An arginine near the end of the target's chain is the most distinctive residue of this site. It sits on a helix, carries a positive charge at the edge of a largely greasy surface, and pairs with a glutamate of the starting antibody. The target is a DUF5659 domain-containing protein from candidate-phylum bacteria. All structures and outcomes below were computed; none was measured in an assay.

Target sequence: MQAENSDYDNGYFTSSELSLCAALITLGFPLYSLDKTNPQKAVFVFKYTPDLDKTIEEFWSKQLRIEPISFFEAQRFVKSRIYGG
Starting antibody, VH and VL: VH: EVQLQESGPSLVKPSQTLSLTCSVTGDSITHSQSSWIRKFPGNKLEYMGYILYDGSTYYHPSLKSRISITRDTSKNQYYLQLNSVTTEDTATYYCARNYGQYWGQGTSVTVSS VL: DIVLTQSPATLSVTPGDSVSLSCRASQSVDLNLHWYQQKSHESPRLLIKYAELRESGIPSRFSGSGSGTDFTLSINSVETEDFGMYFCQQDILDPTTFGGGTKLEIK

Predicted complex (target, then binder):
Amino acid sequence: MQAENSDYDNGYFTSSELSLCAALITLGFPLYSLDKTNPQKAVFVFKYTPDLDKTIEEFWSKQLRIEPISFFEAQRFVKSRIYGG
Amino acid sequence: EVQLQESGPSLVKPSQTLSLTCSVTGDSITHSQSSWIRKFPGNKLEYMGYILYDGSTYYHPSLKSRISITRDTSKNQYYLQLNSVTTEDTATYYCARNYGQYWGQGTSVTVSS
Amino acid sequence: DIVLTQSPATLSVTPGDSVSLSCRASQSVDLNLHWYQQKSHESPRLLIKYAELRESGIPSRFSGSGSGTDFTLSINSVETEDFGMYFCQQDILDPTTFGGGTKLEIK
Repeated sequence: MQAENSDYDNGYFTSSELSLCAALITLGFPLYSLDKTNPQKAVFVFKYTPDLDKTIEEFWSKQLRIEPISFFEAQRFVKSRIYGG
Repeated sequence: EVQLQESGPSLVKPSQTLSLTCSVTGDSITHSQSSWIRKFPGNKLEYMGYILYDGSTYYHPSLKSRISITRDTSKNQYYLQLNSVTTEDTATYYCARNYGQYWGQGTSVTVSS
Repeated sequence: DIVLTQSPATLSVTPGDSVSLSCRASQSVDLNLHWYQQKSHESPRLLIKYAELRESGIPSRFSGSGSGTDFTLSINSVETEDFGMYFCQQDILDPTTFGGGTKLEIK
């Protein structure tokens, strides 16, 4: 299930999982690009780091701690990039 | 509240090693990237390098032969060592964490004979 | 290396004016353009990340726009505490680089 919307590819991590992408953006992880070639599915491309991998594990294990207002603003940002223009 | 504080000498002689400490409170240094940035006279910023949670490092190519960034997780501190300094290394040195979300106050270092 | 060119170098304004600061990248950085403020005798402060996402605690008079190579920081109705240096920064490619800065000063 987790791999269906996320992938590791030669120094990058890609994901279309909105909440995960918002968490990574809240924490400042370098974003290589937003791939909207498929208009039905935006893909966020992050530069891989060991910190990113650790954060992803914490996110899915429900152990990640982030500031709630910052996370809310990041979710709005992610949604605007996916659904808006 | 996350706080960063640089400490170290304000004057270093040419050819010596500059050693700085960043002391971190309010969060573990293993939770995010820990970096060093310096600001030269004339307001030019240079990103020097970083250390990640697993201890891996990245260094600016122009500094790679003489820079070292290390840490002591038990003290929640990380360190900059810059070997063989010249007057061109005169700058204000900052520690910064979480991809620029937190910065120390900065410490002014002059390299002079 | 990615070169970030900021213009103008100095912007002289009266409090209450609205201004725009430019940052142009030598190659596309997609969304990876961040804005910092540095007041005299202070450390840099992150204002905007990913071109347009305002950092927590930053007043709404600050906004960012752009993507690719051309980016703008806008300050709507400059306040006296806004005077200082503004830097853009990219982190899409190592080495991470900063622009040369724009000084916002009182007219």

Residues are numbered sequentially along each chain, not by an antibody scheme. That arginine is target Arg81, partnered by VL Glu52. Beside it lie target Phe77 and the loop Gly28 to Leu31, covered by VL Tyr50 and VH Tyr99. VH CDR-H2 sat over the start of another helix, Pro50 to Lys54. Each mutant was compared with the parent, the best design so far, and replaced it only if predicted to bind better.

## Trial 1: VH p.Tyr99Leu, VH p.Gln101Ser, VL p.Lys49Phe

In CDR-H3, VH Tyr99 packed on target Gly28, Phe29 and Pro30, while the VH Gln101 side chain hydrogen-bonded to the backbone of target Thr26. VL Lys49, a framework residue, bonded to that same backbone. Together the substitutions were predicted to impair binding severely, and the parent stayed. The mutant had no reliably modelled interface, so no new contacts can be read. The likely reason is the loss of an aromatic ring and two polar side chains at once.

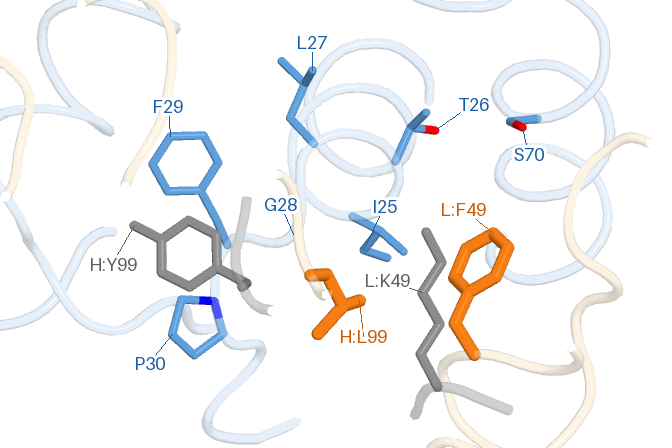
VH p.Tyr99Leu and VL p.Lys49Phe near target Thr26, Gly28, Phe29 and Pro30, with the old side chain in gray, the new one in orange and target residues in blue. Throughout, dashed lines are the polar contacts of just the one model drawn; the text follows the consensus of the predictions, so the two can differ.

## Trial 2: VL p.Asp30Asn, VL p.Asp91Glu

VL Asp30 in CDR-L1 packed on target Ser33. VL Asp91 in CDR-L3 packed on target Pro30, and its backbone hydrogen-bonded to target Lys47. The double mutant was predicted to impair binding, so the parent was kept. Asn30 gained a bond to the backbone of target Tyr32, but Glu91 had only marginal contact with Pro30 and Lys47. Several CDR-H2 contacts with target Asp51 also disappeared. Glutamate's extra length may have fitted poorly at position 91, though the pair does not separate the two effects.

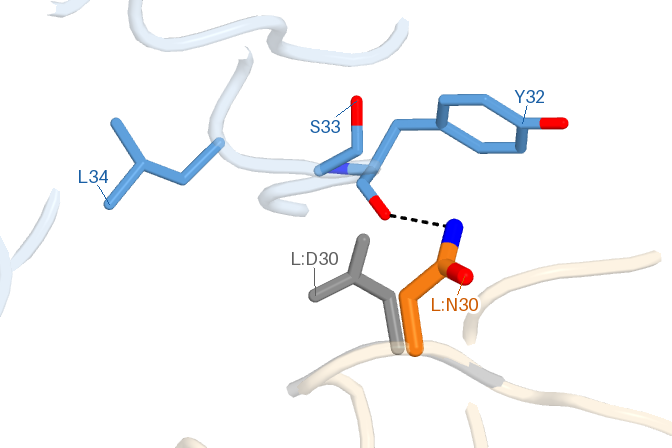
VL p.Asp30Asn beside target Tyr32, Ser33 and Leu34.

## Trial 3: VH p.Leu52Trp, VL p.Tyr50Arg

VH Leu52 in CDR-H2 packed on target Thr49, Pro50 and Asp51. VL Tyr50 in CDR-L2 packed on target Ile25, Gly28, Leu31 and Phe77, and its side chain bonded to the backbone of Phe29. This mutant was predicted to impair binding by a wide margin; the parent stood. Neither new side chain could be placed with confidence. Putting a charged arginine where an aromatic ring had covered greasy residues is a plausible cause, but the bulky tryptophan may have contributed.

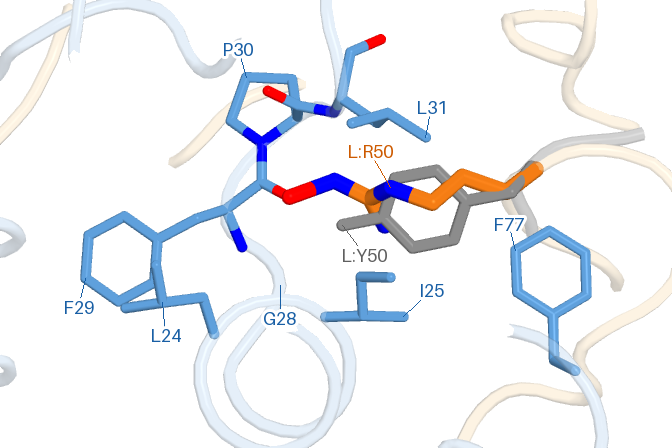
VL p.Tyr50Arg among target Ile25, Gly28, Phe29, Leu31 and Phe77.

## Trial 4: VH p.His31Tyr, VH p.Leu52Thr, VL p.Ile92Val

VH His31 in CDR-H1 only grazed target Lys54. VH Leu52 still packed on Thr49, Pro50 and Asp51, and VL Ile92 in CDR-L3 packed on target Tyr32, with a backbone bond to Lys47. The triple mutant was predicted to improve binding and became the new parent. Thr52 kept only Pro50, whereas Val92 now packed on Pro30, Leu31 and Tyr32. The smaller valine perhaps settled better against these residues, but the three substitutions cannot be credited separately.

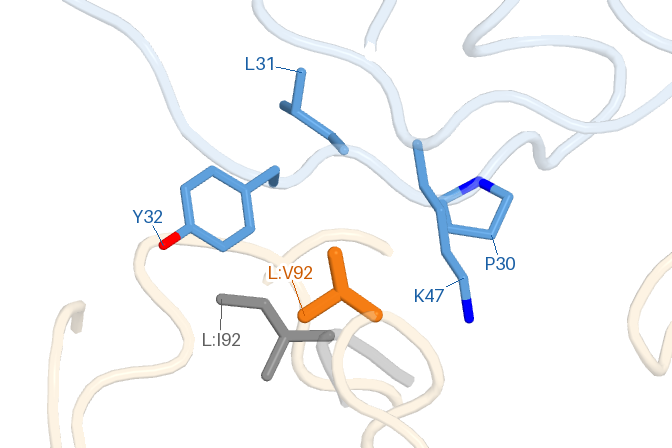
VL p.Ile92Val near target Pro30, Leu31, Tyr32 and Lys47.

## Trial 5: VH p.Tyr31Phe, VH p.Tyr53Lys, VL p.Asp94Asn

In the parent, VH Tyr31 lay at the edge of target Arg65, VH Tyr53 in CDR-H2 packed on Pro50, Asp51 and Lys54, and VL Asp94 in CDR-L3 formed a salt bridge with Lys47. The mutant was predicted to impair binding strongly and was set aside. Lys53 did find a salt bridge with target Glu58 and a bond to Thr55, yet Asn94 kept only a hydrogen bond to Lys47. One possible cause is the added positive charge beside target Lys54, which new contacts did not offset.

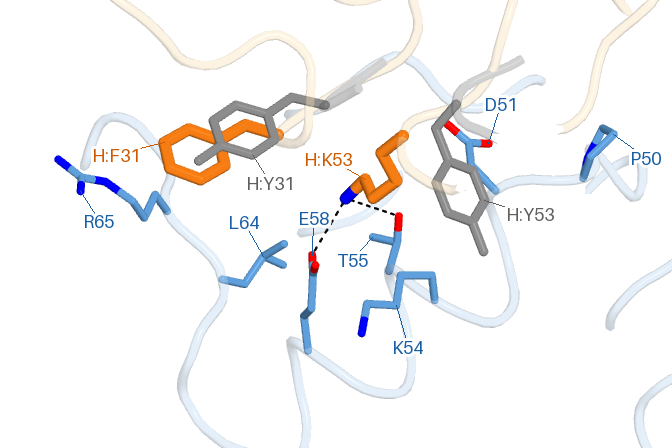
VH p.Tyr53Lys and VH p.Tyr31Phe around target Asp51, Lys54, Thr55, Glu58 and Arg65.

## Trial 6: VL p.Arg54Asn

VL Arg54, in CDR-L2, made only slight contact with target Glu73. Its substitution was predicted to leave binding about unchanged, and the parent was retained. Asn54 had no lasting contact with the target, which suggests that the arginine had contributed little.

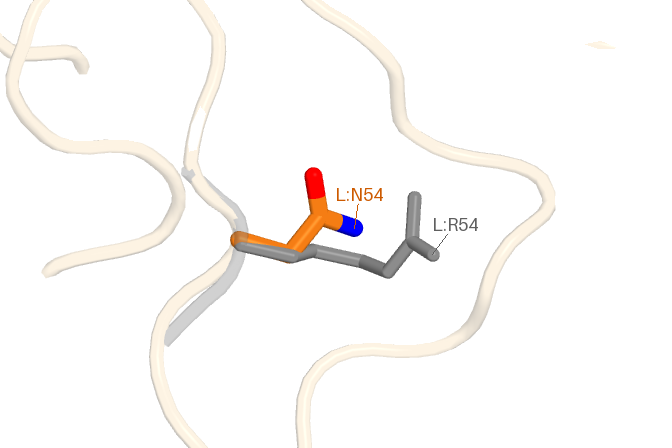
VL p.Arg54Asn, with no target residue close enough to be drawn.

## Trial 7: VH p.Ser56Arg

VH Ser56, in CDR-H2, brushed against target Pro50. The mutant was predicted to bind about as well as the parent, which therefore remained. Arg56 packed on Pro50 more fully, but an uncharged proline offers no partner for its charge.

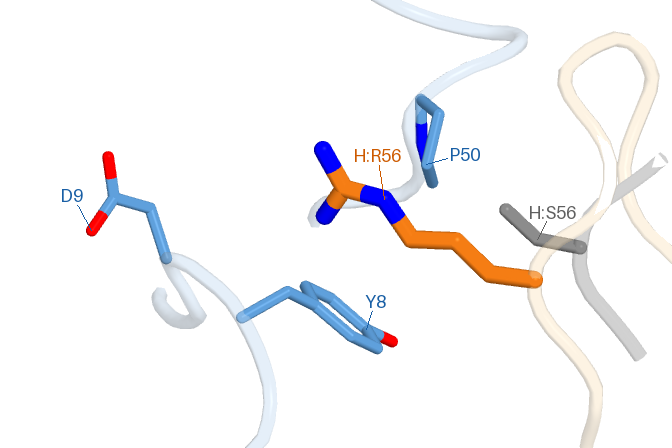
VH p.Ser56Arg near target Tyr8, Asp9 and Pro50.

## Trial 8: VH p.Asp54Ile, VL p.Lys49Tyr

VH Asp54 in CDR-H2 packed on target Pro50; VL Lys49 again reached the backbone of Thr26. The pair was predicted to impair binding greatly, leaving the parent in place. Ile54 still packed on Pro50, but Tyr49 merely packed on Thr26 without the hydrogen bond. VH Gln101 lost its own bond to Thr26 as well. The lost polar contacts around Thr26 are the likeliest explanation, although Ile54 is not cleared.

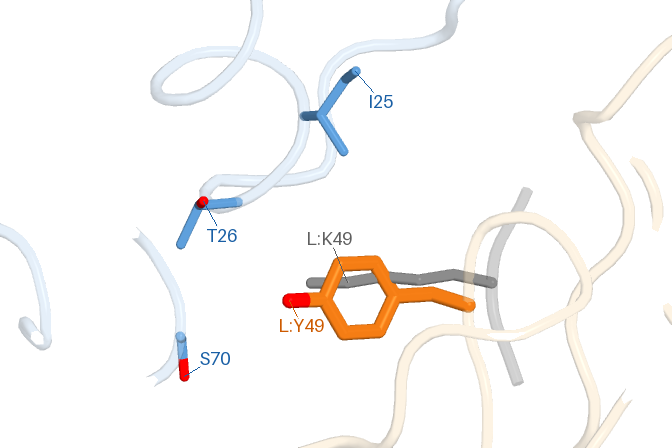
VL p.Lys49Tyr beside target Ile25, Thr26 and Ser70.

## Trial 9: VL p.Leu31Glu, VL p.Leu53Trp

VL Leu31 in CDR-L1 packed on target Leu31 and Arg81. VL Leu53 in CDR-L2 packed on target Glu73 and Phe77. The double mutant was predicted to impair binding severely, and the parent carried on. The model gave no dependable position for either new residue. Tryptophan's bulk may have been too much for the space beside Phe77, but Glu31 could equally be responsible.

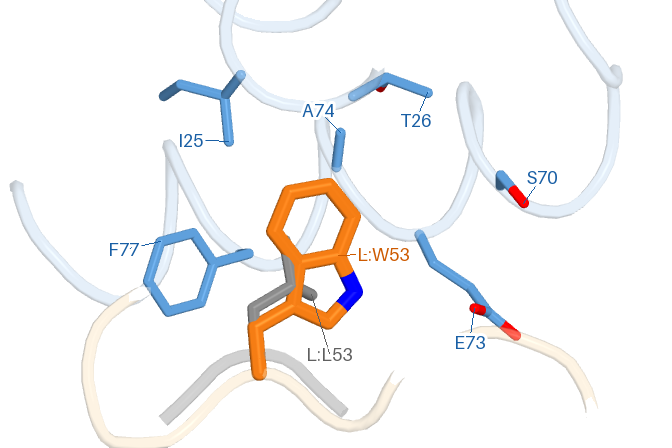
VL p.Leu53Trp near target Ile25, Glu73, Ala74 and Phe77.

## Trial 10: VL p.Arg54Lys, VL p.Val92Phe

VL Arg54 still had only its slight contact with target Glu73, while VL Val92 packed on Pro30, Leu31 and Tyr32. This mutant was predicted to impair binding by a large margin, so the parent held. Phe92 kept only Tyr32, and neighboring VL residues lost contacts with Gly28, Tyr32 and Leu34. The larger ring probably crowded this spot. Position 54 had tolerated asparagine, which makes Lys54 a less likely culprit without excluding it.

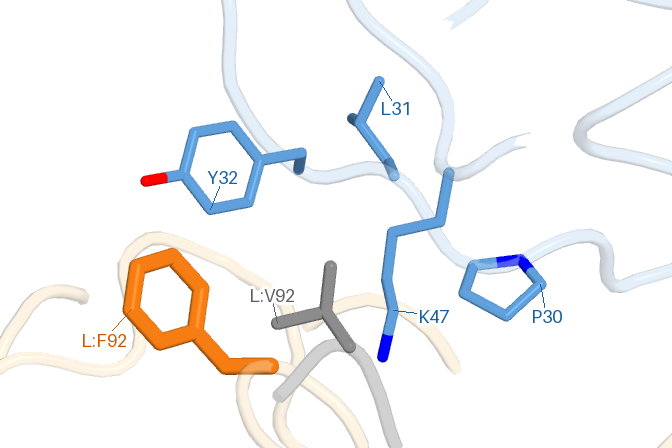
VL p.Val92Phe among target Pro30, Leu31, Tyr32 and Lys47.

## Trial 11: VL p.Leu53Ile, VL p.Asp91Glu

VL Leu53 packed on target Glu73 and Phe77, and VL Asp91 on Pro30. The combination was predicted to impair binding strongly; the parent was unchanged. Ile53 held Phe77 but not Glu73. Glu91 still packed on Pro30, yet nearby VL contacts with Gly28, Pro30 and Leu31 were lost. Glutamate's added length may again have disturbed the loop, though the pair leaves this unproven.

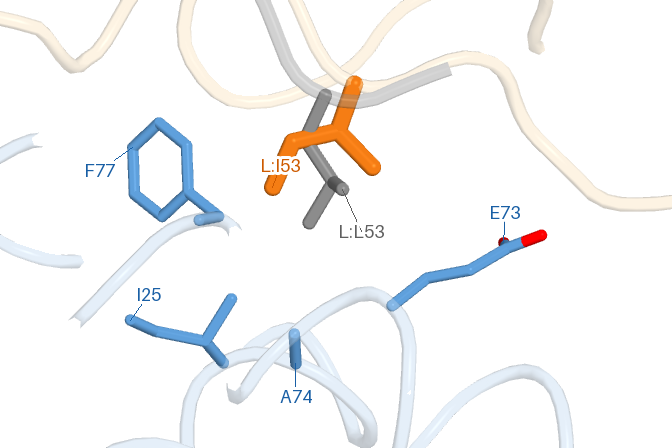
VL p.Leu53Ile near target Glu73, Ala74 and Phe77.

## Trial 12: VL p.Asn32Ser, VL p.Leu53Ile

VL Asn32 in CDR-L1 packed on target Leu31 and bonded to its backbone through its side chain; VL Leu53 made the contacts just described. The mutant was predicted to bind about equally well, and the parent stayed. Ser32 preserved the hydrogen bond, and Ile53 kept Phe77. Retaining a hydroxyl at one position and a greasy side chain at the other may explain the tolerance.

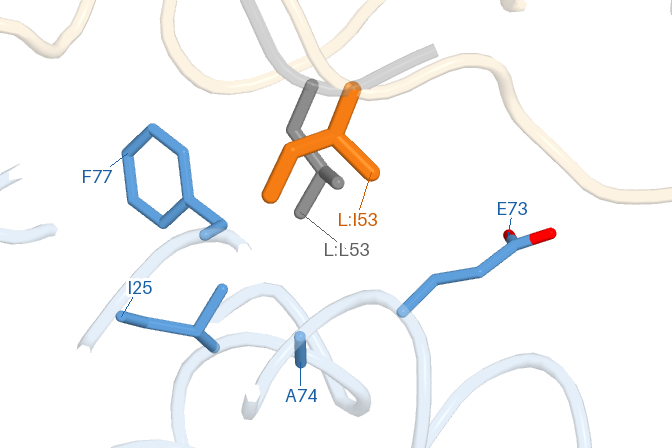
VL p.Leu53Ile beside target Ile25, Glu73, Ala74 and Phe77.

## Trial 13: VH p.Tyr53Leu, VH p.Ser56Leu, VL p.Leu31Gln

VH Tyr53 packed on Pro50, Asp51 and Lys54, VH Ser56 touched Pro50 lightly, and VL Leu31 packed on target Leu31 and Arg81. The triple mutant was predicted to impair binding severely and was not adopted. Leu53 kept all three contacts, and Gln31 bonded to Arg81, but VL Glu52 lost its salt bridge with that arginine. Losing this charge pair is a reasonable explanation; which substitution caused it is unclear.

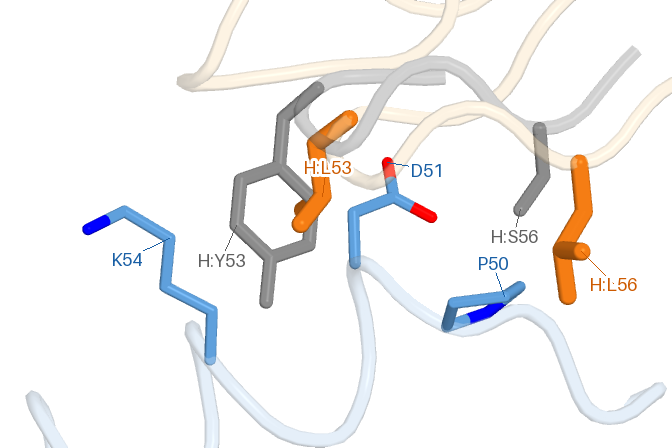
VH p.Tyr53Leu and VH p.Ser56Leu near target Pro50, Asp51 and Lys54.

## Trial 14: VH p.Asn98Gln

VH Asn98, in CDR-H3, sat at the margin of target Leu27. This single substitution was predicted to improve binding, and the mutant became the parent. Gln98 had the same marginal contact with Leu27, so the contacts do not explain the gain.

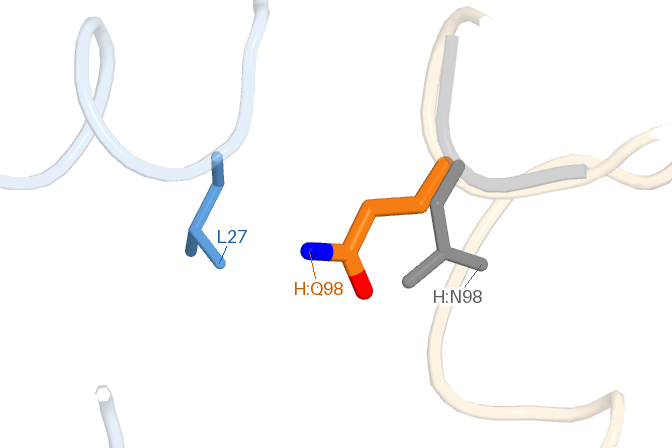
VH p.Asn98Gln beside target Leu27.

## Trial 15: VH p.Ser32Met, VH p.Tyr53Val

VH Ser32 in CDR-H1 scarcely met target Asp51. VH Tyr53 packed on Pro50, Asp51 and Lys54, with a backbone bond to Asp51. The double mutant was predicted to improve binding and took over as parent. Met32 packed on target Phe29, Val53 kept Pro50 and Asp51, and VH Tyr99 gained a bond to Asp51. New greasy contact with Phe29 probably helped, though the pair does not isolate it.

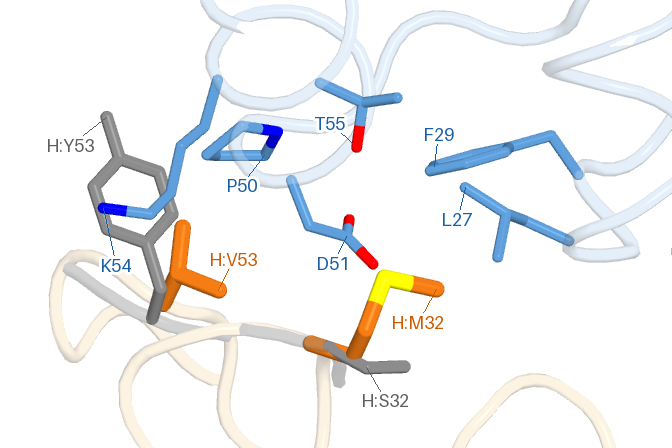
VH p.Tyr53Val and VH p.Ser32Met near target Phe29, Pro50, Asp51 and Lys54.

## Trial 16: VL p.Asp91Asn

VL Asp91 packed on target Pro30. Its substitution was predicted to make no clear difference to binding, and the parent remained. Asn91 packed on Pro30 too. Because asparagine is close to aspartate in size, the charge itself seems to matter little here.

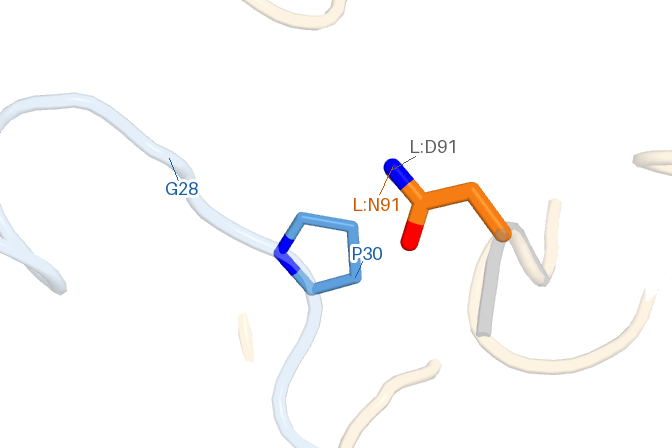
VL p.Asp91Asn beside target Gly28 and Pro30.

## Trial 17: VL p.Asp30His

VL Asp30 packed on target Ser33, and its side chain bonded to the backbone of Leu34. The mutant was predicted to impair binding, so the parent was kept. His30 packed on Tyr32 and Ser33 but lost the bond to Leu34, which may account for the decline.

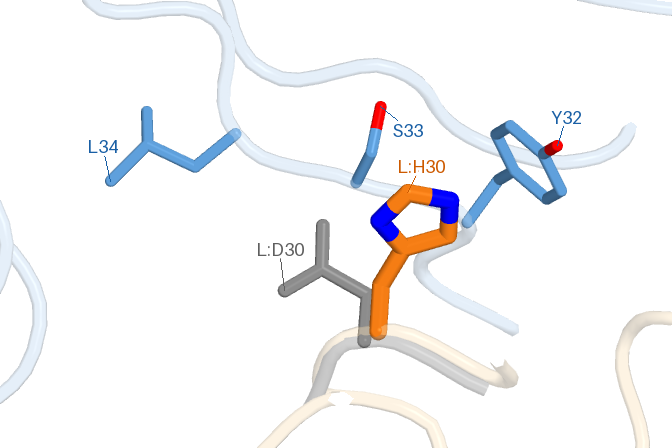
VL p.Asp30His near target Tyr32, Ser33 and Leu34.

## The final design and its lessons

The best design was the parent from Trial 15, predicted to bind far better than the start.

Final antibody, VH and VL: VH: EVQLQESGPSLVKPSQTLSLTCSVTGDSITYMQSSWIRKFPGNKLEYMGYITVDGSTYYHPSLKSRISITRDTSKNQYYLQLNSVTTEDTATYYCARQYGQYWGQGTSVTVSS VL: DIVLTQSPATLSVTPGDSVSLSCRASQSVDLNLHWYQQKSHESPRLLIKYAELRESGIPSRFSGSGSGTDFTLSINSVETEDFGMYFCQQDVLDPTTFGGGTKLEIK

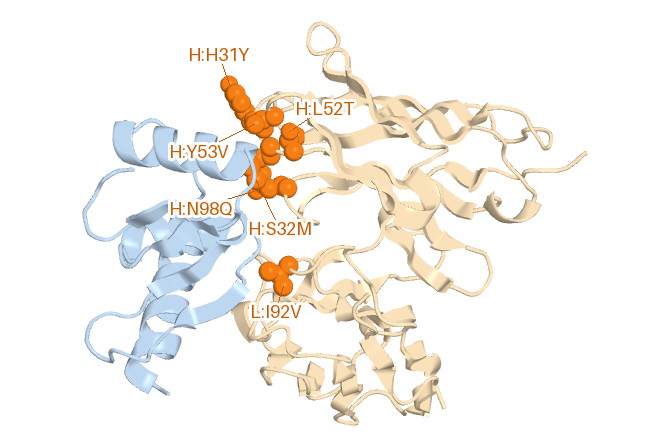
The whole final complex, with the target in pale blue, the binder in pale orange and the side chains that differ from the start as orange spheres.

The predictions favored an interface that is greasy at its center and polar at its rim. Around target Gly28 to Leu31 and Phe77, VH Tyr99 and VL Tyr50 supplied aromatic rings; the mutants lacking them fared badly, always alongside other changes. VH Met32 added contact with Phe29. VL position 92 appeared to suit a small greasy residue such as valine better than phenylalanine, and VL position 53 accepted leucine or isoleucine, while tryptophan appeared in a failed pair.

Polar side chains were favored near the backbone of Thr26, where VH Gln101 and VL Lys49 bonded, and at VL position 32, where asparagine or serine served. VL Asp30 was best kept: histidine alone was predicted to weaken binding. VL Glu52 is worth preserving for Arg81, and VL Asp94 for Lys47, though neither was tested alone. At VL position 91, asparagine was tolerated, but both pairs containing glutamate fared worse.

Over target Pro50 and Asp51, threonine at VH position 52 and valine at position 53 belonged to improved mutants, whereas tryptophan and lysine, respectively, belonged to failed ones. VL position 54 and VH position 56 seemed freer to vary. VH Gln98 helped for reasons the contacts do not show.